Scientist: The site on this YqaJ domain-containing protein from Trichonephila clavata mixes greasy side chains with a lysine and several acids. How can a nanobody cover the nonpolar surface without stranding those charges?

The target is: MEYGESHEGEALKSLENALGLKIRPCGLFIHPKLQYLAATPDGLVDDGIVEVKCPASCQDITPNQAISLKKFLFWKIDRFGQIHANTNHDYFYQVQGQLQVTEKEYCFFVMWTKKGCEMEKIFRDNDF

The starting nanobody is: EVQLLESGGGLVQPGGSLRLSCAASGRFFSTFDVGWFRQAPGKGREFVATIRSHGGTTYYGDSVKGRFTISRDNSKNTAYLQMNSLRAEDTAVYYCAADPLSSDEYYRPENYQYWGQGTQVTVSS

The two are predicted to dock like this:
């Protein structure tokens, strides 16, 4: 059992509390036209999906510390303190793929550690 | 949990200007659509403006279009409503509201999860 998978429940509860909403469990989505493509998001909201990463190598630092130490390369912090996805990172391709399969408009992408939680709302890029 | 606090209301003459602020506490302000609604005595809440979390797209109620401008500064966790060319009919309590779900019907108050306490705007000579 992977460390990240064992902590997804804690991460989802943290997000529910922070946003004041309920995240529904979901099963398998199959692409409506390319039926060999499937997705299983970690959760569902209205017109969105939720994807959680709980990297074991970062479990004892905050997500912002992990970004600053270059231990979570998916995110960069801009001059205003806001995080942004590196669109060349594999996670970005995974997120866009899941959005295409599920036909949802956005993904709450969450990094969770025992020290904190950080999130970006990533919208589907139909040109990607 | 997000808390919203409006400020900047007050008394102003017709034709004047006023800038409202909506300061958010809590996390993830950049993921919320922010809306402004207003309520005059004895009336329901009227949609004023919304700014989307994604792309900064803005929408305005017909009665304020061209006179009001909504904006946001995610680094300060704050949204703004610049109100120009104010009229007596703009007199109302103005409420800030936030929606994390990017609901299509941005003009419906029921689609907003969090609400501020409101700030009074009075336009009177």
């Amino acid at each position: 059992m992977e460390y990240g998978e064992s902590h997804e429940g804690e991460a989802l509860k943290s997000l529910e509390n922070a946003l004041g909403l309920k995240i529904r469990p979901c099963g398998l989505f199959i692409h409506p036209k390319l039926q060999y493509l499937a997705a299983t998001p970690d959760g569902l909201v209205d017109d969105g999906i939720v994807e959680v990463k709980c990297p074991a190598s970062c479990q004892d630092i905050t997500p912002n510390q992990a970004i600053s130490l270059k231990k979570f390369l998916f995110w960069k912090i801009d001059r205003f303190g806001q995080i942004h996805a590196n669109t060349n990172h594999d996670y970005f391709y995974q997120v866009q793929g899941q959005l295409q399969v599920t036909e949802k408009e956005y993904c709450f992408f969450v990094m969770w550690t025992k020290k904190g939680c950080e999130m970006e709302k990533i919208f589907r890029d139909n040109d990607f | 949990e997000v808390q919203l606090l409006e400020s900047g209301g007050g008394l102003v003459q017709p034709g004047g200007s006023l800038r409202l602020s909506c300061a958010a506490s809590g996390r993830f302000f950049s993921t919320f659509d922010v809306g402004w609604f207003r309520q005059a005595p004895g009336k329901g809440r009227e949609f004023v403006a919304t700014i989307r979390s994604h792309g900064g797209t803005t929408y305005y109620g017909d009665s304020v279009k061209g006179r009001f401008t909504i904006s946001r500064d995610n680094s300060k966790n704050t949204a703004y409503l610049q109100m120009n060319s104010l009229r007596a009919e703009d007199t109302a309590v103005y409420y800030c509201a936030a929606d994390p779900l990017s609901s299509d019907e941005y003009y419906r108050p029921e689609n907003y999860q969090y609400w501020g306490q409101g700030t009074q705007v009075t336009v009177s000579s």

Colleague: All structures and binding changes here come from computation, not measurement. Numbering is sequential along each chain, with no antibody scheme.

Scientist: Binder Phe28, in CDR1, lies against target Ala18, Leu19, Glu118 and Met119. Leu101, in CDR3, touches target Leu21, Val45 and Asp46, and its backbone hydrogen-bonds to Tyr106. How would p.Phe28Val/p.Leu101Phe change the interaction?

Colleague: It is predicted to weaken it greatly, so the starting design remains the incumbent. No reliable pose emerges. Valine may leave a gap, or phenylalanine may crowd its neighbours.

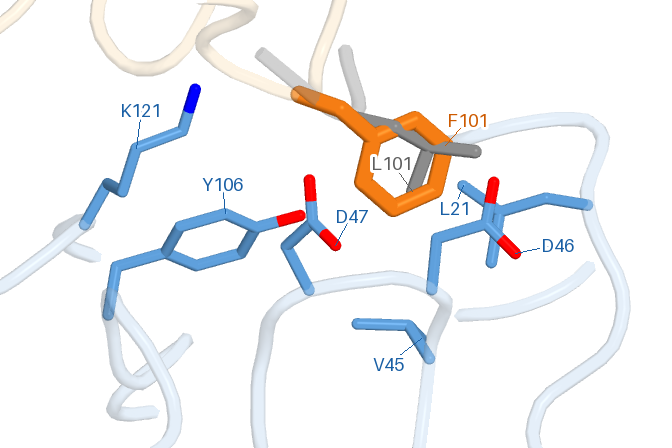
Close-up of p.Leu101Phe near target Leu21, Val45 and Asp46, with the old side chain gray, the new one orange and target residues blue. Here and below, any dashes link polar atoms that lie close in one sampled model; only those that persist from model to model count as bonds in the text.

Scientist: His54, in CDR2, rests on target Phe123. Could p.His54Asp weaken the interaction?

Colleague: Unlikely; it should strengthen it, and this candidate becomes the incumbent. Aspartate keeps that contact, while binder Ser53 gains a hydrogen bond to target Lys121. A small acid may suit the surroundings of that lysine.

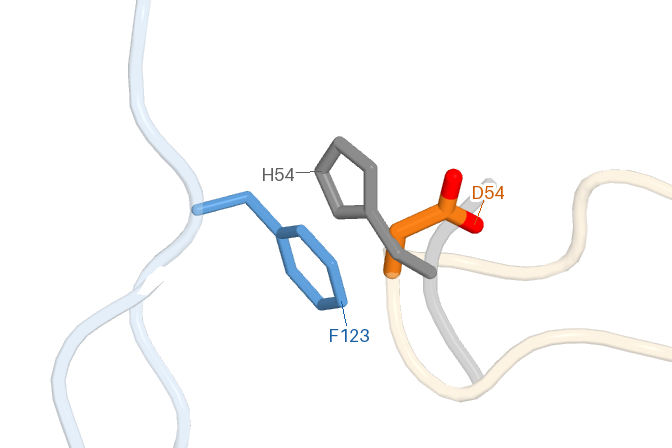
Close-up of p.His54Asp with target Phe123.

Scientist: Thr31, in CDR1, touches target Met119 and Lys121, bonding to the lysine through its backbone. Arg52, in CDR2, only grazes target Phe123. Does p.Thr31Trp/p.Arg52Val improve binding, or is it a liability?

Colleague: It's a severe liability by prediction, and isn't kept. The complex has no dependable pose. Tryptophan may be too bulky, or the arginine may be needed; this pair can't separate the two.

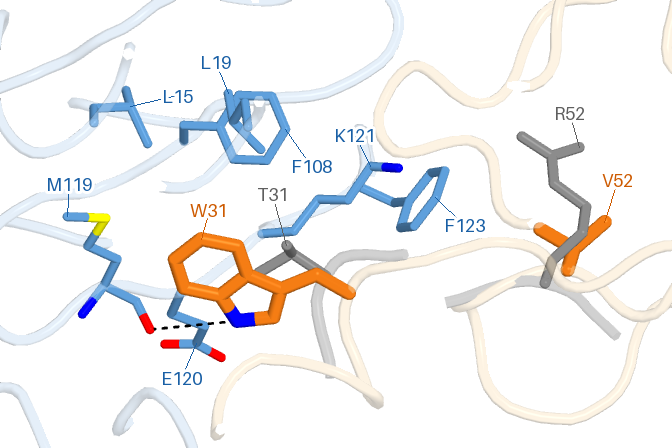
Close-up of p.Thr31Trp/p.Arg52Val with target Leu19, Met119, Lys121 and Phe123.

Scientist: Back to binder Leu101, which meets target Leu21, Val45 and Asp46. Should p.Leu101Ile be avoided?

Colleague: In this background, yes; modelled binding drops, so leucine stays. Isoleucine retains target Asp46 and the backbone bond to Tyr106, but loses Leu21 and Val45. Branching closer to the backbone may make those harder to reach here.

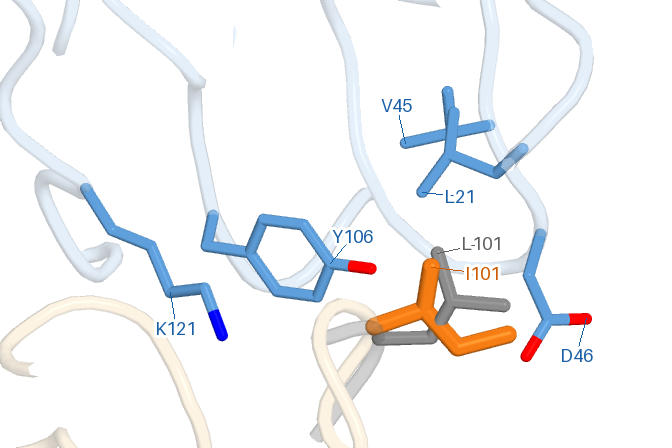
Close-up of p.Leu101Ile with target Leu21, Val45, Asp46 and Tyr106.

Scientist: Arg52 has just that glancing contact with target Phe123. Does the p.Arg52Lys variant represent an improvement?

Colleague: No, a large predicted regression, and the incumbent stands. No convincing pose remains, although the charge is preserved. So faint a contact doesn't explain it; perhaps arginine's guanidinium group supports the binder's loop conformation.

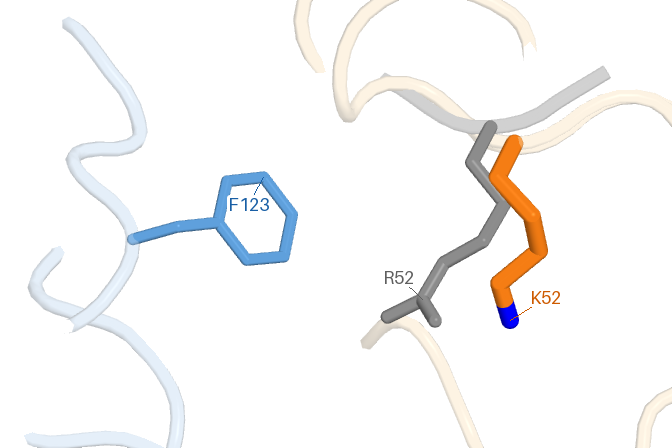
Close-up of p.Arg52Lys with target Phe123.

Scientist: Asp104, in CDR3, sits close to another acid, target Asp47. I'm thinking about p.Asp104Arg. Worth it?

Colleague: Probably, yes. A gain in binding is predicted, and it is carried forward. Arginine forms a salt bridge with target Asp47, presumably turning repulsion into attraction.

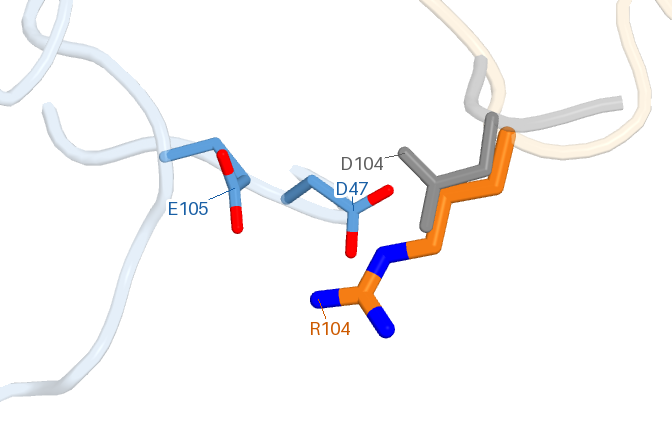
Close-up of p.Asp104Arg with target Asp47 and Glu105.

Scientist: Asp54 lies against target Phe123. How would the reversion p.Asp54His change the interaction now?

Colleague: It should weaken it, so aspartate stays. Histidine still touches Phe123, but binder Ser53 loses its bond to target Lys121, and binder Ser102 comes off Phe123. Aspartate's advantage may lie in how it settles nearby residues.

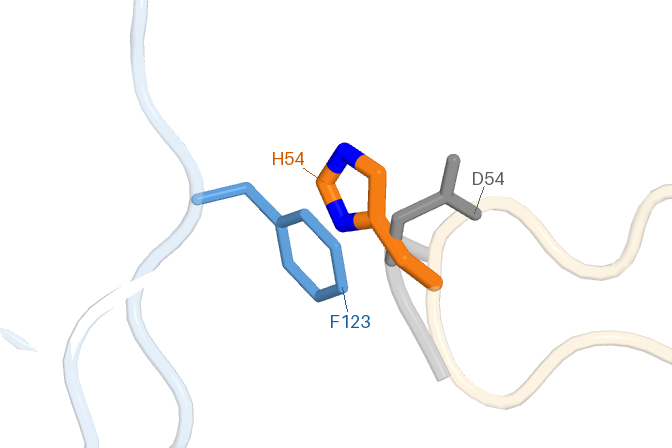
Close-up of p.Asp54His with target Phe123.

Scientist: Thr31 contacts target Met119 and Lys121, whereas Thr57, in CDR2, has no lasting contact. Could p.Thr31Val/p.Thr57Arg weaken the interaction?

Colleague: Unlikely; predicted binding strengthens, and both mutations join the incumbent. Valine keeps the backbone bond and adds target Leu19 and Phe108, while Arg57 makes no stable contact. Binder Glu1 gains a backbone bond to target Ala18, though the Ser53 bond and Ser102's contact with target Phe123 disappear. Replacing a hydroxyl with a methyl plausibly suits this greasy patch, but neither mutation can take sole credit.

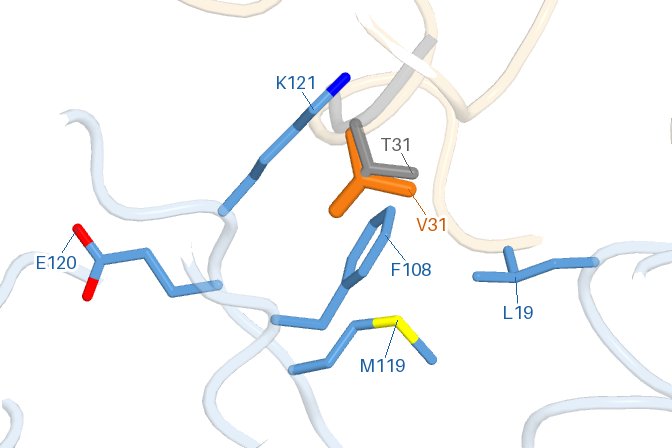
Close-up of p.Thr31Val with target Leu19, Phe108, Met119 and Lys121.

Scientist: Arg52 now leans on target Phe123, and Leu101 on target Leu21 and Val45. Does p.Arg52His/p.Leu101Val improve binding, or is it a liability?

Colleague: It's a major predicted liability, and is dropped. Histidine has no persistent contact, and valine trades both hydrophobic partners for target Asp46. Binder framework residue Ser75 also leaves target Phe80. Either shorter side chain could be responsible.

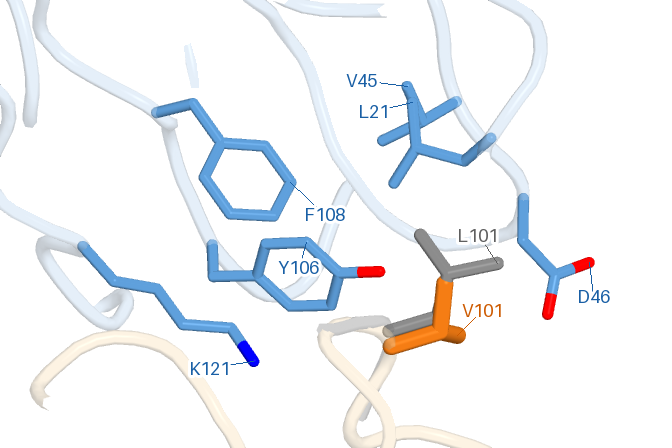
Close-up of p.Leu101Val with target Leu21, Val45 and Asp46.

Scientist: Ser30, in CDR1, just brushes target Gln82. Should p.Ser30Asp be avoided?

Colleague: Yes, computed binding falls, so serine stays. Aspartate finds no regular partner. Binder Arg52 and Ser75 lose target Phe123 and Phe80, while Ser53, Ser102 and Tyr114 gain contacts. That mixed exchange doesn't clearly explain the decline.

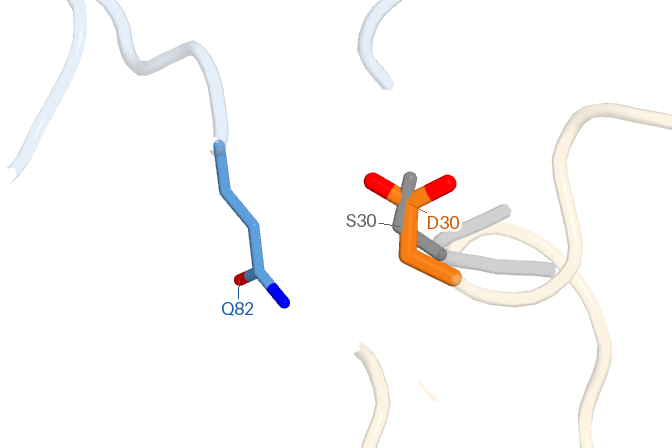
Close-up of p.Ser30Asp with target Gln82.

Scientist: Asp54 touches target Phe123, and Arg104 now forms salt bridges with both target Asp47 and Glu105. Does p.Asp54Phe/p.Arg104Lys represent an improvement?

Colleague: No, a steep regression in the predictions, leaving the incumbent in place. Phenylalanine meets target Phe123, but binder Arg52 no longer does. Lysine hardly reaches target Asp47, and both salt bridges vanish, despite gains at binder Tyr114. Arginine's broad charged group may span two acids better, though the blame can't be divided.

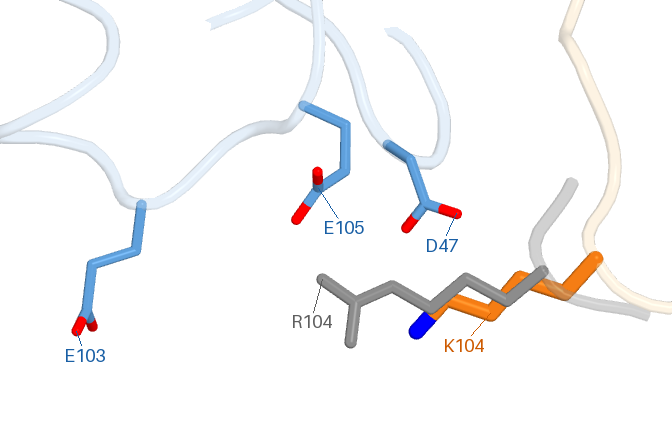
Close-up of p.Arg104Lys with target Asp47, Glu103 and Glu105.

Scientist: In this incumbent, Leu101 sits against target Leu21 and Val45. Is p.Leu101Ile worth it here?

Colleague: Not for binding; little change is expected, and leucine remains. Isoleucine keeps target Val45 and exchanges Leu21 for Asp46. Binder Pro100 gains target Phe108 and Gln113 bonds to the target's Leu19 backbone, while Ser75 loses Phe80. Those gains may compensate, so this mutation's cost seems to depend on its background.

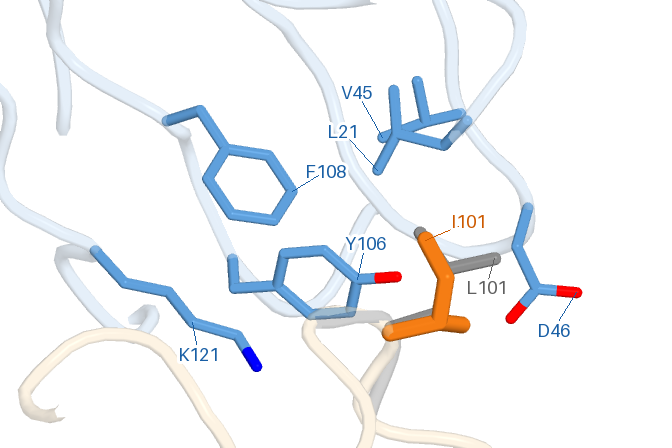
Close-up of p.Leu101Ile with target Leu21, Val45, Asp46 and Phe108.

Scientist: Val31 touches target Leu19, Phe108, Met119 and Lys121. How would p.Val31Ala change the interaction?

Colleague: It likely wouldn't change predicted binding, and valine is retained. Alanine keeps only target Met119 and the backbone bond to Lys121. Valine's extra packing therefore seems dispensable, which cautions against crediting it for the earlier gain.

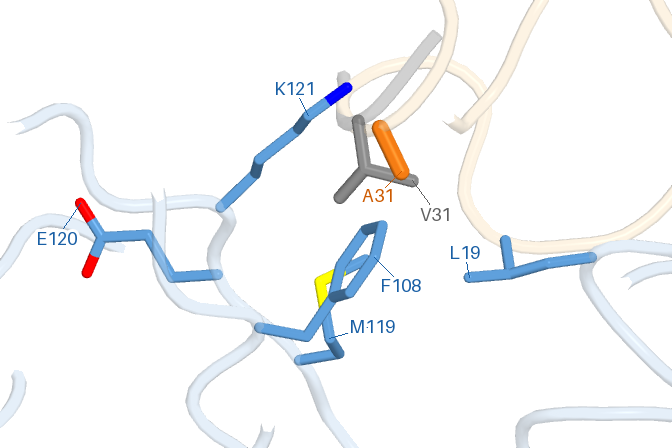
Close-up of p.Val31Ala with target Leu19, Phe108, Met119 and Lys121.

Scientist: Ser102, in CDR3, rests against target Tyr106 and hydrogen-bonds to Lys121. Could p.Ser102Ile weaken the interaction?

Colleague: Yes, the model suggests it does, so serine stays. Isoleucine only skims both residues, binder Val31 loses its backbone bond to target Lys121, and Ser75 loses Phe80. New contacts from binder Pro100, Leu101 and Ser103 apparently can't compensate. The lysine probably needs its polar partners.

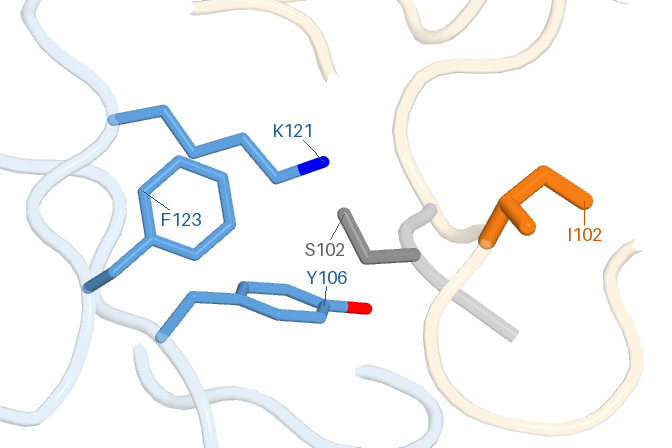
Close-up of p.Ser102Ile with target Tyr106, Lys121 and Phe123.

Scientist: Also in CDR3, Ser103 has no consistent contact, and Gln113 hydrogen-bonds to the backbone of target Gly20. Does p.Ser103Thr/p.Gln113Phe improve binding, or is it a liability?

Colleague: Neither; it's predicted to be about neutral, and isn't adopted. Threonine grazes target Asp46, phenylalanine lies on target Gly20 and Leu21, and binder Ser75 loses Phe80. The new packing may roughly offset the lost hydrogen bond.

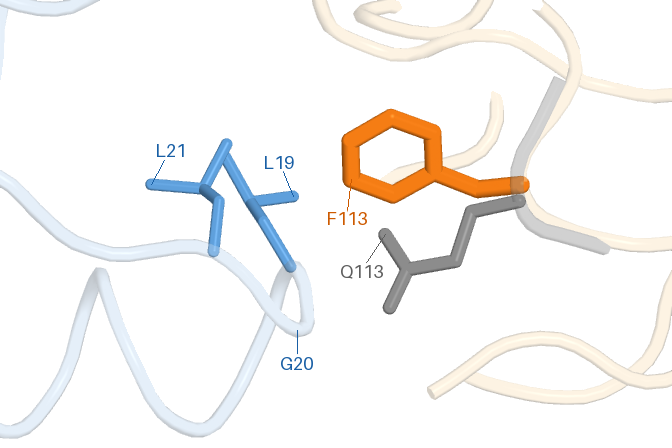
Close-up of p.Gln113Phe with target Leu19, Gly20 and Leu21.

Scientist: Which design comes out best overall?

Colleague: The one carrying p.Thr31Val/p.His54Asp/p.Thr57Arg/p.Asp104Arg. It is predicted to bind far better than the start, with a confidently modelled interface.

Its sequence is: EVQLLESGGGLVQPGGSLRLSCAASGRFFSVFDVGWFRQAPGKGREFVATIRSDGGRTYYGDSVKGRFTISRDNSKNTAYLQMNSLRAEDTAVYYCAADPLSSREYYRPENYQYWGQGTQVTVSS

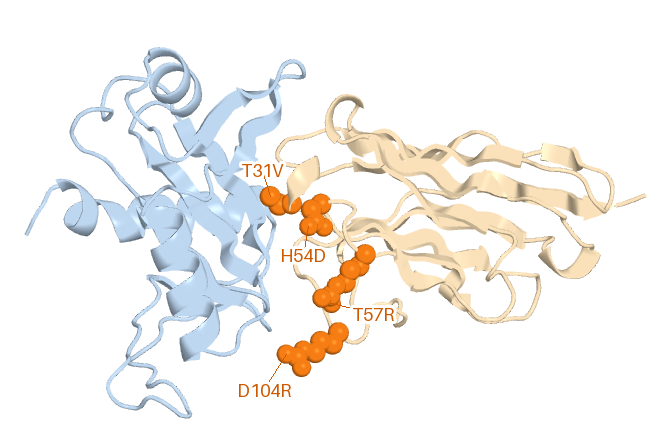
The whole final complex, with the target pale blue, the binder pale orange and side chains that differ from the start as orange spheres.

Scientist: So what does this target want from a binder?

Colleague: The predictions favor nonpolar cover with well-placed polar partners. Binder Phe28, Val31 and Phe32 cover the patch around target Leu19, with alanine also tolerated at 31. Pro100 and Leu101 cover target Leu21, and isoleucine matches leucine in only one background.

Target Lys121 takes backbone bonds from binder Val31 and Pro100, a hydrogen bond from Ser102 and a salt bridge from Asp33. The target's acids pair with arginines: binder Arg104 with Asp47 and Glu105, and Arg27 with Glu118. Beside target Phe123, the preference is for binder Arg52 and Asp54.

The predictions argue against an acid at binder position 30 or 104, histidine at 54, a bulky hydrophobe at 102, and replacing Arg52, even with lysine.